Target: bacterial peptide-methionine (S)-S-oxide reductase.

Target sequence: MEKPDEKIAFGGSCHWCTEAIFQSLIGVKVVEQGFVATNTGLEDFSEAVIVHFSPEEISLKVLIEIHLRTHSSTVMHSRRNLYRSAVYTFSANQESEAKAILKNLQSGFSKQIITQVFPFGAFKRSRQEILDYYYSNPQKPFCKNNIDPKLKLLLKEFADVTDKEKLQHLNENY

Starting minibinder sequence: SRAMEARFNRGVRKLLLRMVKALKAEAAEVRARIGAAPSQALYDELEMLEERIDFNEKEIAEFEEKLRQ

Co-folded model of the target and the binder:
């Protein structure tokens, strides 16, 4: 019996960057771009994505590690209320797993990871016009200057879960 | 429910207003940096910020209309 797809949500940087990162991974089936709120008052929406993935193809640990390595996960900068550094979980079991993963991954960072685990509260989807920002036009200057370096990190350090066919435009023969 | 939907919509509207304010402040800072020492990287950053402002202002307009109904 195949395991069902799971979902997890992430925030920490511009959701155009976060969207592109997770869209480039093997085992990620859908990435929903938008905003996530954590409380019952629905007053703390922050930029985020919901990632739908196959646990048989890519693990929650790898997804969290990629997130930590692709945003400033040790920096409490002034815009954190718009770009909360977060993992949002959809069950108590997933919450426990995510917290354990964050604790385990700390040894790979010289500074304290500031990313926190929150229960998912609500989601507001982005306007249709800005969905698939990177893959609709990877030649935009923002994509080349700000997203490409993160995708090259995936090709170098997470090659076994990176969809190389989607990233062929970054692979140039020299 | 209608009460849950109205609360959700007010929360989203509040977020979008906060986002536009923050993005406009950042765009003003980038414009000042361009005035001091222009570069293609700064022009590209400004273009991205202006695109995000435009999309968020469109979303605000849609939610304002929705809340009136």
């Amino acid at each position: 019996m195949e395991k069902p797809d799971e979902k997890i949500a992430f925030g920490g940087s511009c959701h155009w960057c976060t969207e592109a990162i997770f869209q480039s991974l093997i085992g990620v089936k859908v990435v929903e771009q938008g905003f996530v709120a954590t409380n019952t008052g629905l007053e703390d929406f922050s930029e985020a994505v919901i990632v739908h993935f196959s646990p048989e193809e890519i693990s929650l640990k790898v997804l969290i590690e990629i997130h930590l390595r692709t945003h400033s996960s040790t920096v409490m900068h002034s815009r954190r209320n718009l770009y909360r550094s977060a993992v949002y979980t959809f069950s108590a079991n997933q919450e426990s797993e995510a917290k354990a993963i964050l604790k385990n991954l700390q040894s790979g960072f010289s500074k304290q990871i500031i990313t926190q685990v929150f229960p998912f509260g609500a989601f507001k989807r982005s306007r249709q016009e800005i969905l698939d920002y990177y893959y609709s036009n990877p030649q935009k200057p923002f994509c080349k200057n700000n997203i490409d370096p993160k995708l090259k990190l995936l090709l170098k350090e997470f090659a076994d879960v990176t969809d190389k066919e989607k990233l062929q435009h970054l692979n140039e023969n020299y | 429910s209608r009460a849950m939907e109205a609360r959700f919509n007010r929360g989203v509207r509040k977020l979008l207003l906060r986002m536009v304010k923050a993005l406009k402040a950042e765009a003003a800072e980038v414009r000042a940096r361009i005035g001091a020492a222009p570069s293609q990287a700064l022009y590209d950053e400004l273009e991205m910020l202006e695109e995000r402002i435009d999309f968020n202002e469109k979303e605000i307009a849609e939610f304002e209309e929705k809340l009136r109904q």

Nothing was measured in the lab: every structure and every effect on binding came from computational prediction.

## Variant 1: F8->I

Provided F8->I was present, the binder's hold on the target was predicted to tighten greatly. In the starting design, F8 on the first helix lay against target L42, F45, F123 and K124. Isoleucine kept only F45 and K124, but farther along the helix binder V12 reached target F35, and binder L15 reached target S46 and L82.

The smaller, branched side chain may have let the helix settle better. The gain came despite lost hydrogen bonds from binder R18 and D44 and a lost contact between binder E51 and target W16. This variant became the template for further edits.

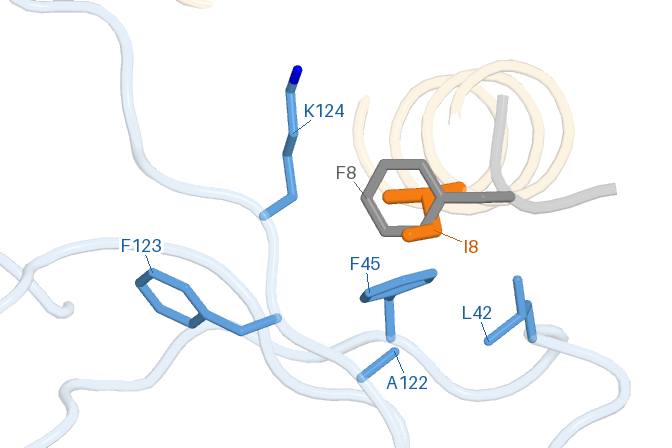
F8->I, with the old side chain in gray, the new one in orange, and target L42, F45, A122, F123 and K124 in blue. Throughout, dashed lines are the polar contacts of just the one model drawn; only those that persist from model to model count as bonds in the text.

## Variant 2: R7->E and G11->A

Carrying R7->E and G11->A, the design was predicted to be a weaker binder than the template. Both sites lay on the first helix. Position 7 touched target L42 with either side chain, while alanine pressed on target L42 and F45, which glycine had only grazed. Crowding by the added methyl group or the charge reversal could have been responsible, and the pair could not separate them. Neither edit was kept.

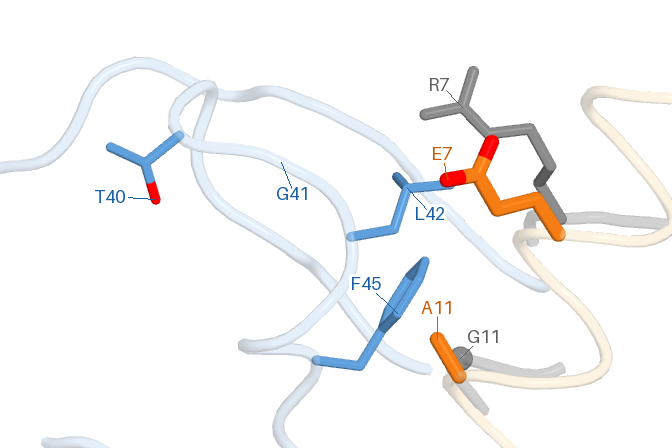
R7->E and G11->A beside target T40, G41, L42 and F45.

## Variant 3: E62->D

With E62->D, the modelled complex seemed about as tightly bound. E62 on the binder's second helix rested against target R127, which the shorter aspartate hardly reached. The negative charge remained, and the close contact apparently mattered little. The template kept E62.

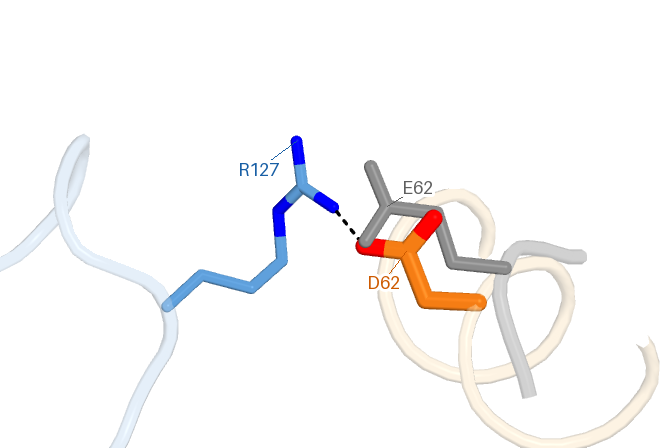
E62->D beside target R127.

## Variant 4: G11->F

Once G11->F was present, the binder's predicted hold loosened sharply. Glycine had sat just at the edge of target L42 and F45, whereas phenylalanine lay against target L42 and E43. Binder E47 also picked up target P141. The added contact brought no benefit, which suggested that the first helix passed too near this target loop to accommodate a ring. G11 stayed.

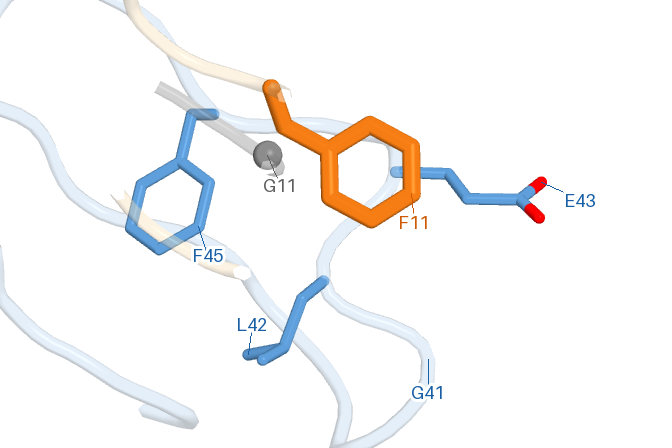
G11->F beside target G41, L42, E43 and F45.

## Variant 5: L16->F and F55->M

Carrying L16->F and F55->M, the binder was expected to be far weaker than the template. On the first helix, F16 retained leucine's contact with target F35 and added target K124. On the second, F55 had covered target W16, E129 and I130, but methionine reached only I130.

Binder I8, V12 and L15 lost their respective contacts with target K124, F35 and S46, and new salt bridges from binder R10 and E59 did not compensate. The bulkier F16 may have displaced the first helix, although neither edit could be blamed alone. Both were dropped.

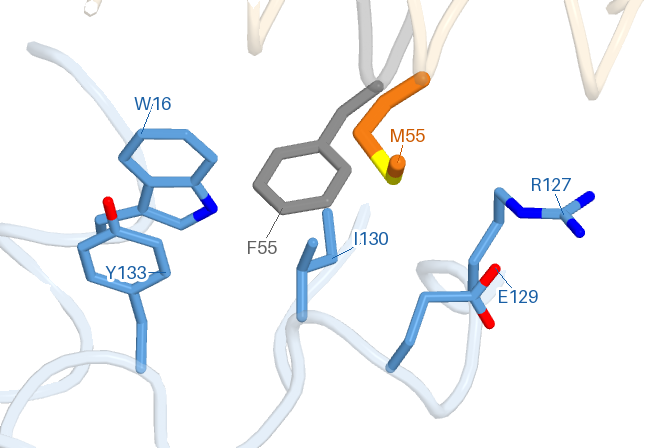
F55->M beside target W16, R127, E129, I130 and Y133.

## Variant 6: D44->Y

With D44->Y, the computed complex seemed more loosely bound. In this template D44, early in the second helix, only brushed target N145. Tyrosine lay against both P141 and N145 of the target, so the contacts did not explain the decline. The template was unchanged.

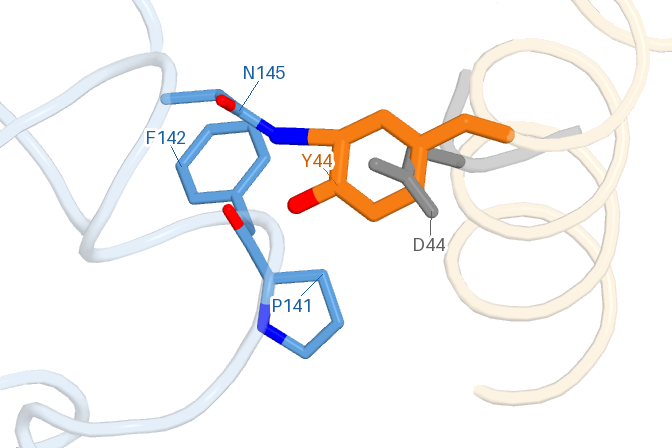
D44->Y beside target P141, F142 and N145.

## Variant 7: M19->N

When M19->N was present, the binder's grip was predicted to loosen. Methionine had stretched from the first helix to target E47, L82 and Y83. The shorter, polar asparagine kept only L82, and binder R52 lost its hydrogen bond to target Y83. A long nonpolar side chain probably both filled this patch and supported the neighbouring polar contact. M19 was retained.

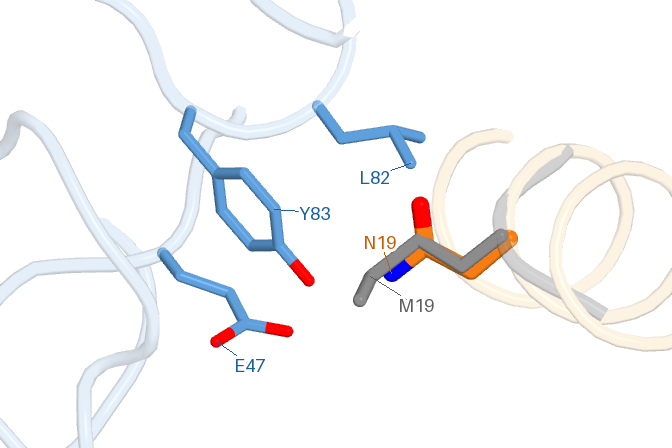
M19->N beside target E47, L82 and Y83.

## Variant 8: F55->D and E59->F

Carrying F55->D and E59->F, the design was predicted to bind more strongly than the template. The edits effectively exchanged a ring and an acid one turn apart on the second helix. Position 55 gave up target W16 and E129, kept I130 and formed a salt bridge with R127. Position 59, previously against target R127 alone, now also met F35 and K124. Binder E51 regained target W16, while binder K58 came near the like-charged target R127.

The arrangement plausibly suited the target's long basic side chains, offering an acid to a charged tip and a ring to the nonpolar stems. Neither edit was tested alone, and both entered the template.

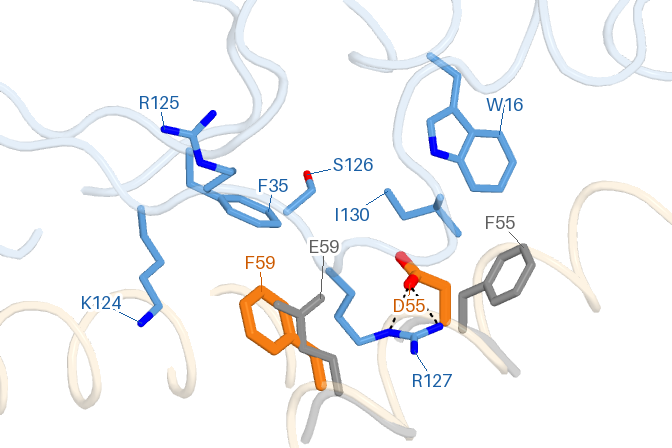
F55->D and E59->F beside target W16, F35, K124, R127 and I130.

## Variant 9: M48->Y

With M48->Y, the modelled complex seemed more tightly bound. Methionine on the second helix had touched only target F142 in the template. Tyrosine kept that contact and extended to target C14 and W16. Its broad ring probably fitted this aromatic patch better than a thin, flexible chain did. Y48 was carried forward.

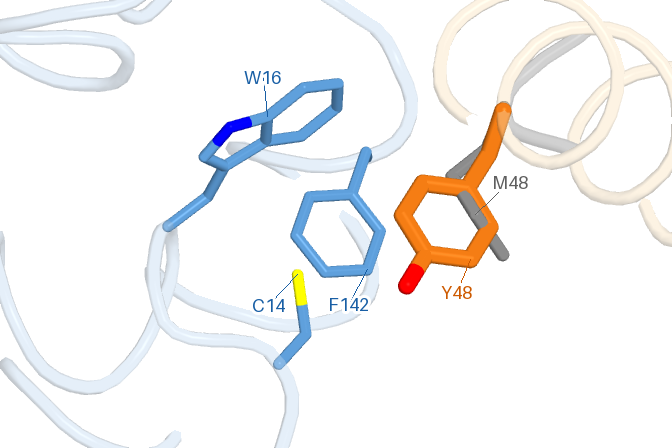
M48->Y beside target C14, W16 and F142.

## Variant 10: E51->P and F63->H

Provided E51->P and F63->H were present, the binder's hold was expected to slacken. On the second helix, E51 had rested on target W16 and Y133, hydrogen-bonded to Y133 and formed a salt bridge with K140. Proline made no lasting target contact, whereas H63 still met target K124 as phenylalanine had. Binder V12 also lost target F35, and binder R18 gained a hydrogen bond to the backbone of target N81.

Loss of the glutamate's interactions, along with proline's tendency to disrupt helices, seemed the likelier cause, though the edits were not separated. Both were discarded.

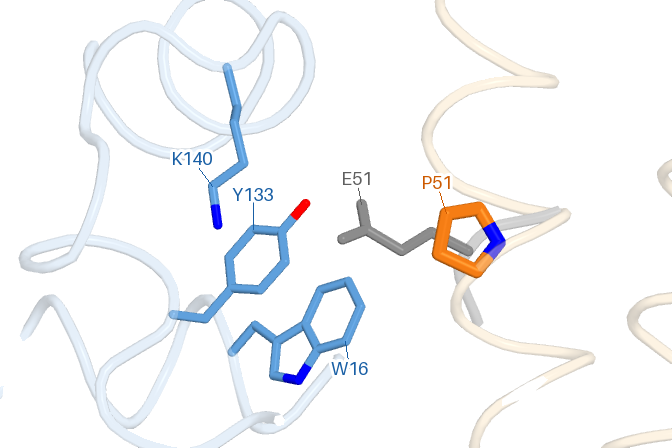
E51->P beside target W16, Y133 and K140.

## Variant 11: L23->F

Carrying L23->F, the binder was predicted to be about as strong as the template. Leucine on the first helix had skimmed target Y83, and phenylalanine made only glancing contact with target R79 and Y83. Binder M19 lost target Y83 and binder R52 lost target C14, while binder K14 gained a salt bridge to target E43. The larger ring apparently found no useful surface to cover, and L23 stayed.

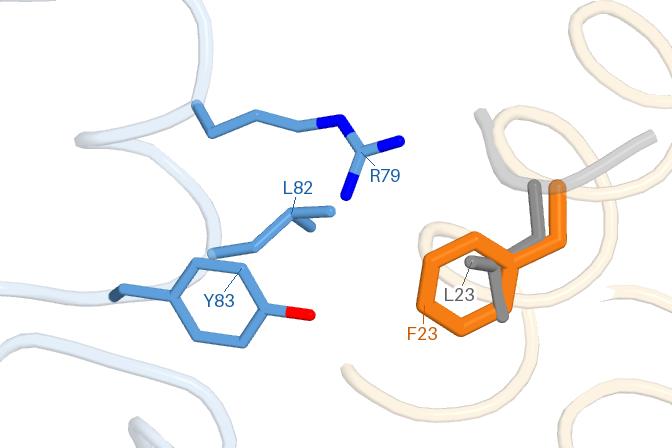
L23->F beside target R79, L82 and Y83.

## Variant 12: E29->G

With E29->G, the predicted complex seemed about as tightly bound. Neither residue at this first-helix position made a persistent target contact. Glycine can destabilize a helix, but no penalty was evident here. The bridge from binder K14 to target E43 appeared again, and the edit was not adopted.

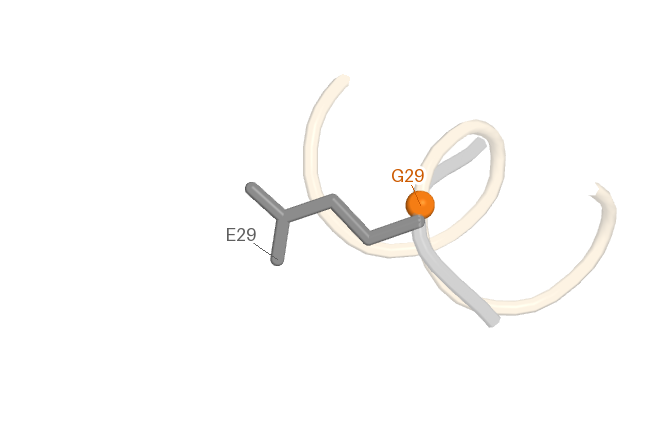
E29->G, with no target residue near enough to be drawn.

## Variant 13: D44->S

When D44->S was present, the binder's computed grip held roughly steady. In the current template, D44 touched target P141 and hydrogen-bonded to target N145. Serine scarcely reached either, while binder K14 again paired with target E43. The hydrogen bond thus looked dispensable, and the earlier decline with tyrosine may have reflected bulk more than loss of the acid. D44 stayed.

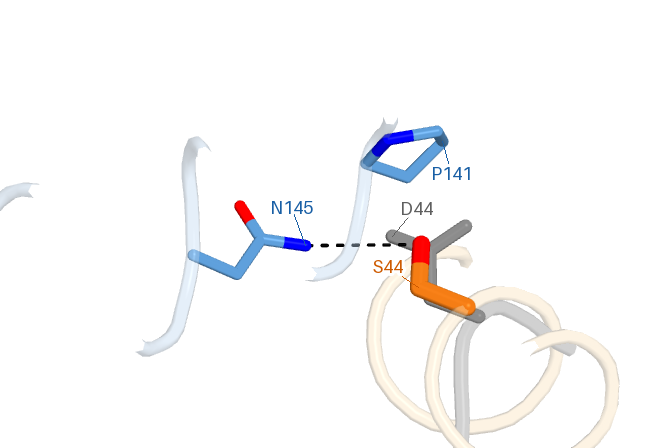
D44->S beside target P141 and N145.

## Variant 14: G11->H

Carrying G11->H, the design was modelled as a far weaker binder than the template. Where glycine had only grazed target F45, histidine pressed on target L42, E43 and F45 and hydrogen-bonded to the L42 backbone. Meanwhile binder I8 lost target A122, and binder E51 lost its packing against target W16 and Y133. As with phenylalanine, a large side chain here probably disturbed how the binder sat. The edit was rejected.

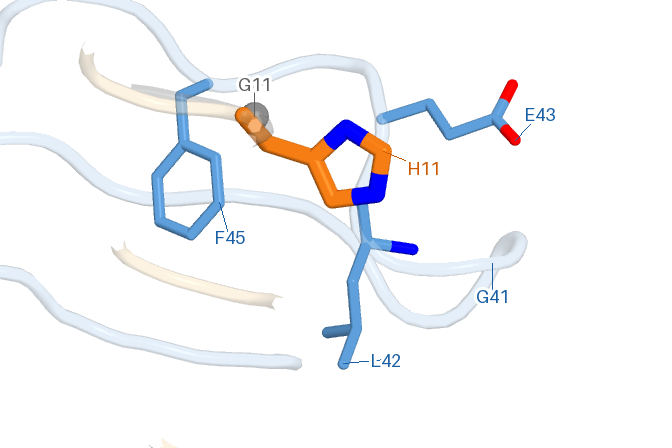
G11->H beside target G41, L42, E43 and F45.

## Variant 15: E26->L

With E26->L, the complex seemed about as tightly bound in the prediction. E26 on the first helix had formed a salt bridge with target R79, which leucine merely brushed. Binder K14 again paired with target E43. The lost bridge may have contributed little, as is common for ion pairs exposed to water. The template kept E26.

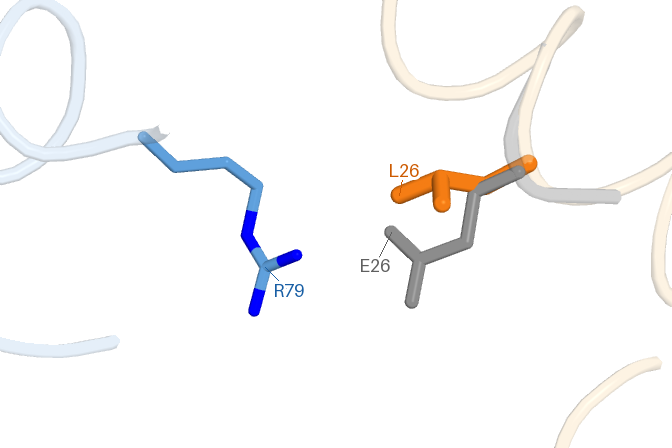
E26->L beside target R79.

## Variant 16: R33->K

Once R33->K was present, the binder's predicted hold stayed much the same. The edit preserved a positive charge late in the first helix, where neither side chain steadily engaged the target. The bridge from binder K14 to target E43 recurred, and its appearance after several unrelated edits suggested an easily formed contact of little consequence. R33 was retained.

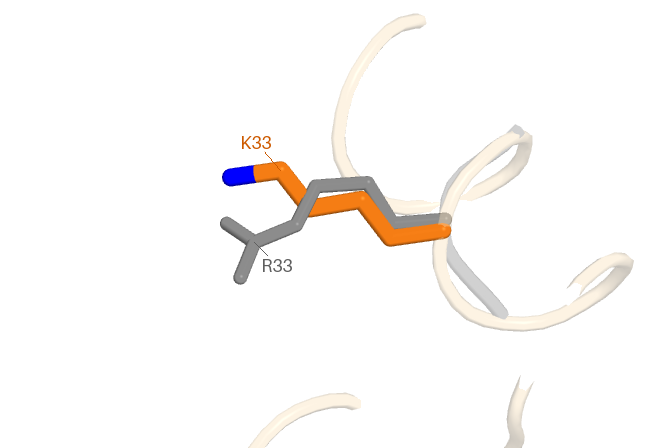
R33->K, with no target residue close enough to be shown.

## The resulting design

The best design overall was variant 9, which carried F8->I, M48->Y, F55->D and E59->F. It was predicted to bind far better than the start, and its interface was modelled with confidence.

Final sequence: SRAMEARINRGVRKLLLRMVKALKAEAAEVRARIGAAPSQALYDELEYLEERIDDNEKFIAEFEEKLRQ

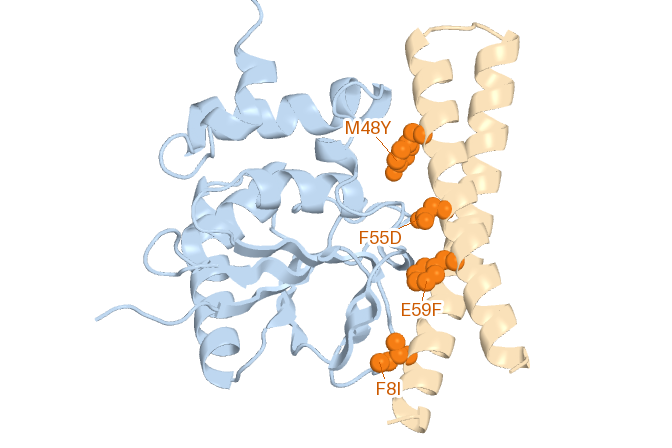
The whole final complex, with the target in pale blue, the binder in pale orange and the side chains that differ from the start as orange spheres.

## What the predictions favored

On the binder's first helix, the predictions favored a nonpolar face of moderately sized side chains. I8, V12, L15 and L16 together covered target F35, F45, L82 and K124, with isoleucine much preferred to phenylalanine at position 8. Glycine was the best residue tried at position 11, beside the target's L42 to F45 loop, and the long M19 suited target L82 and Y83.

On the second helix, they favored a mix of rings and charges. Binder Y48 lay against target C14, W16 and F142. Binder E51 engaged target Y133 and K140, and binder R52, which was never varied, engaged target E47 and Y83. Binder D55 and F59 were favored as a pair, with the acid at target R127 and the ring against target F35, K124 and R127.

Binder positions 23, 26, 29, 33 and 62 tolerated the edits tried, as did position 44 when its side chain stayed small. The predictions argued against rings at 11 or 44 and a short polar residue at 19. They also disfavored E7 with A11, F16 with M55, and P51 with H63, each tested only as a pair. Extra contacts at an edited site did not ensure tighter predicted binding, especially when contacts elsewhere were lost.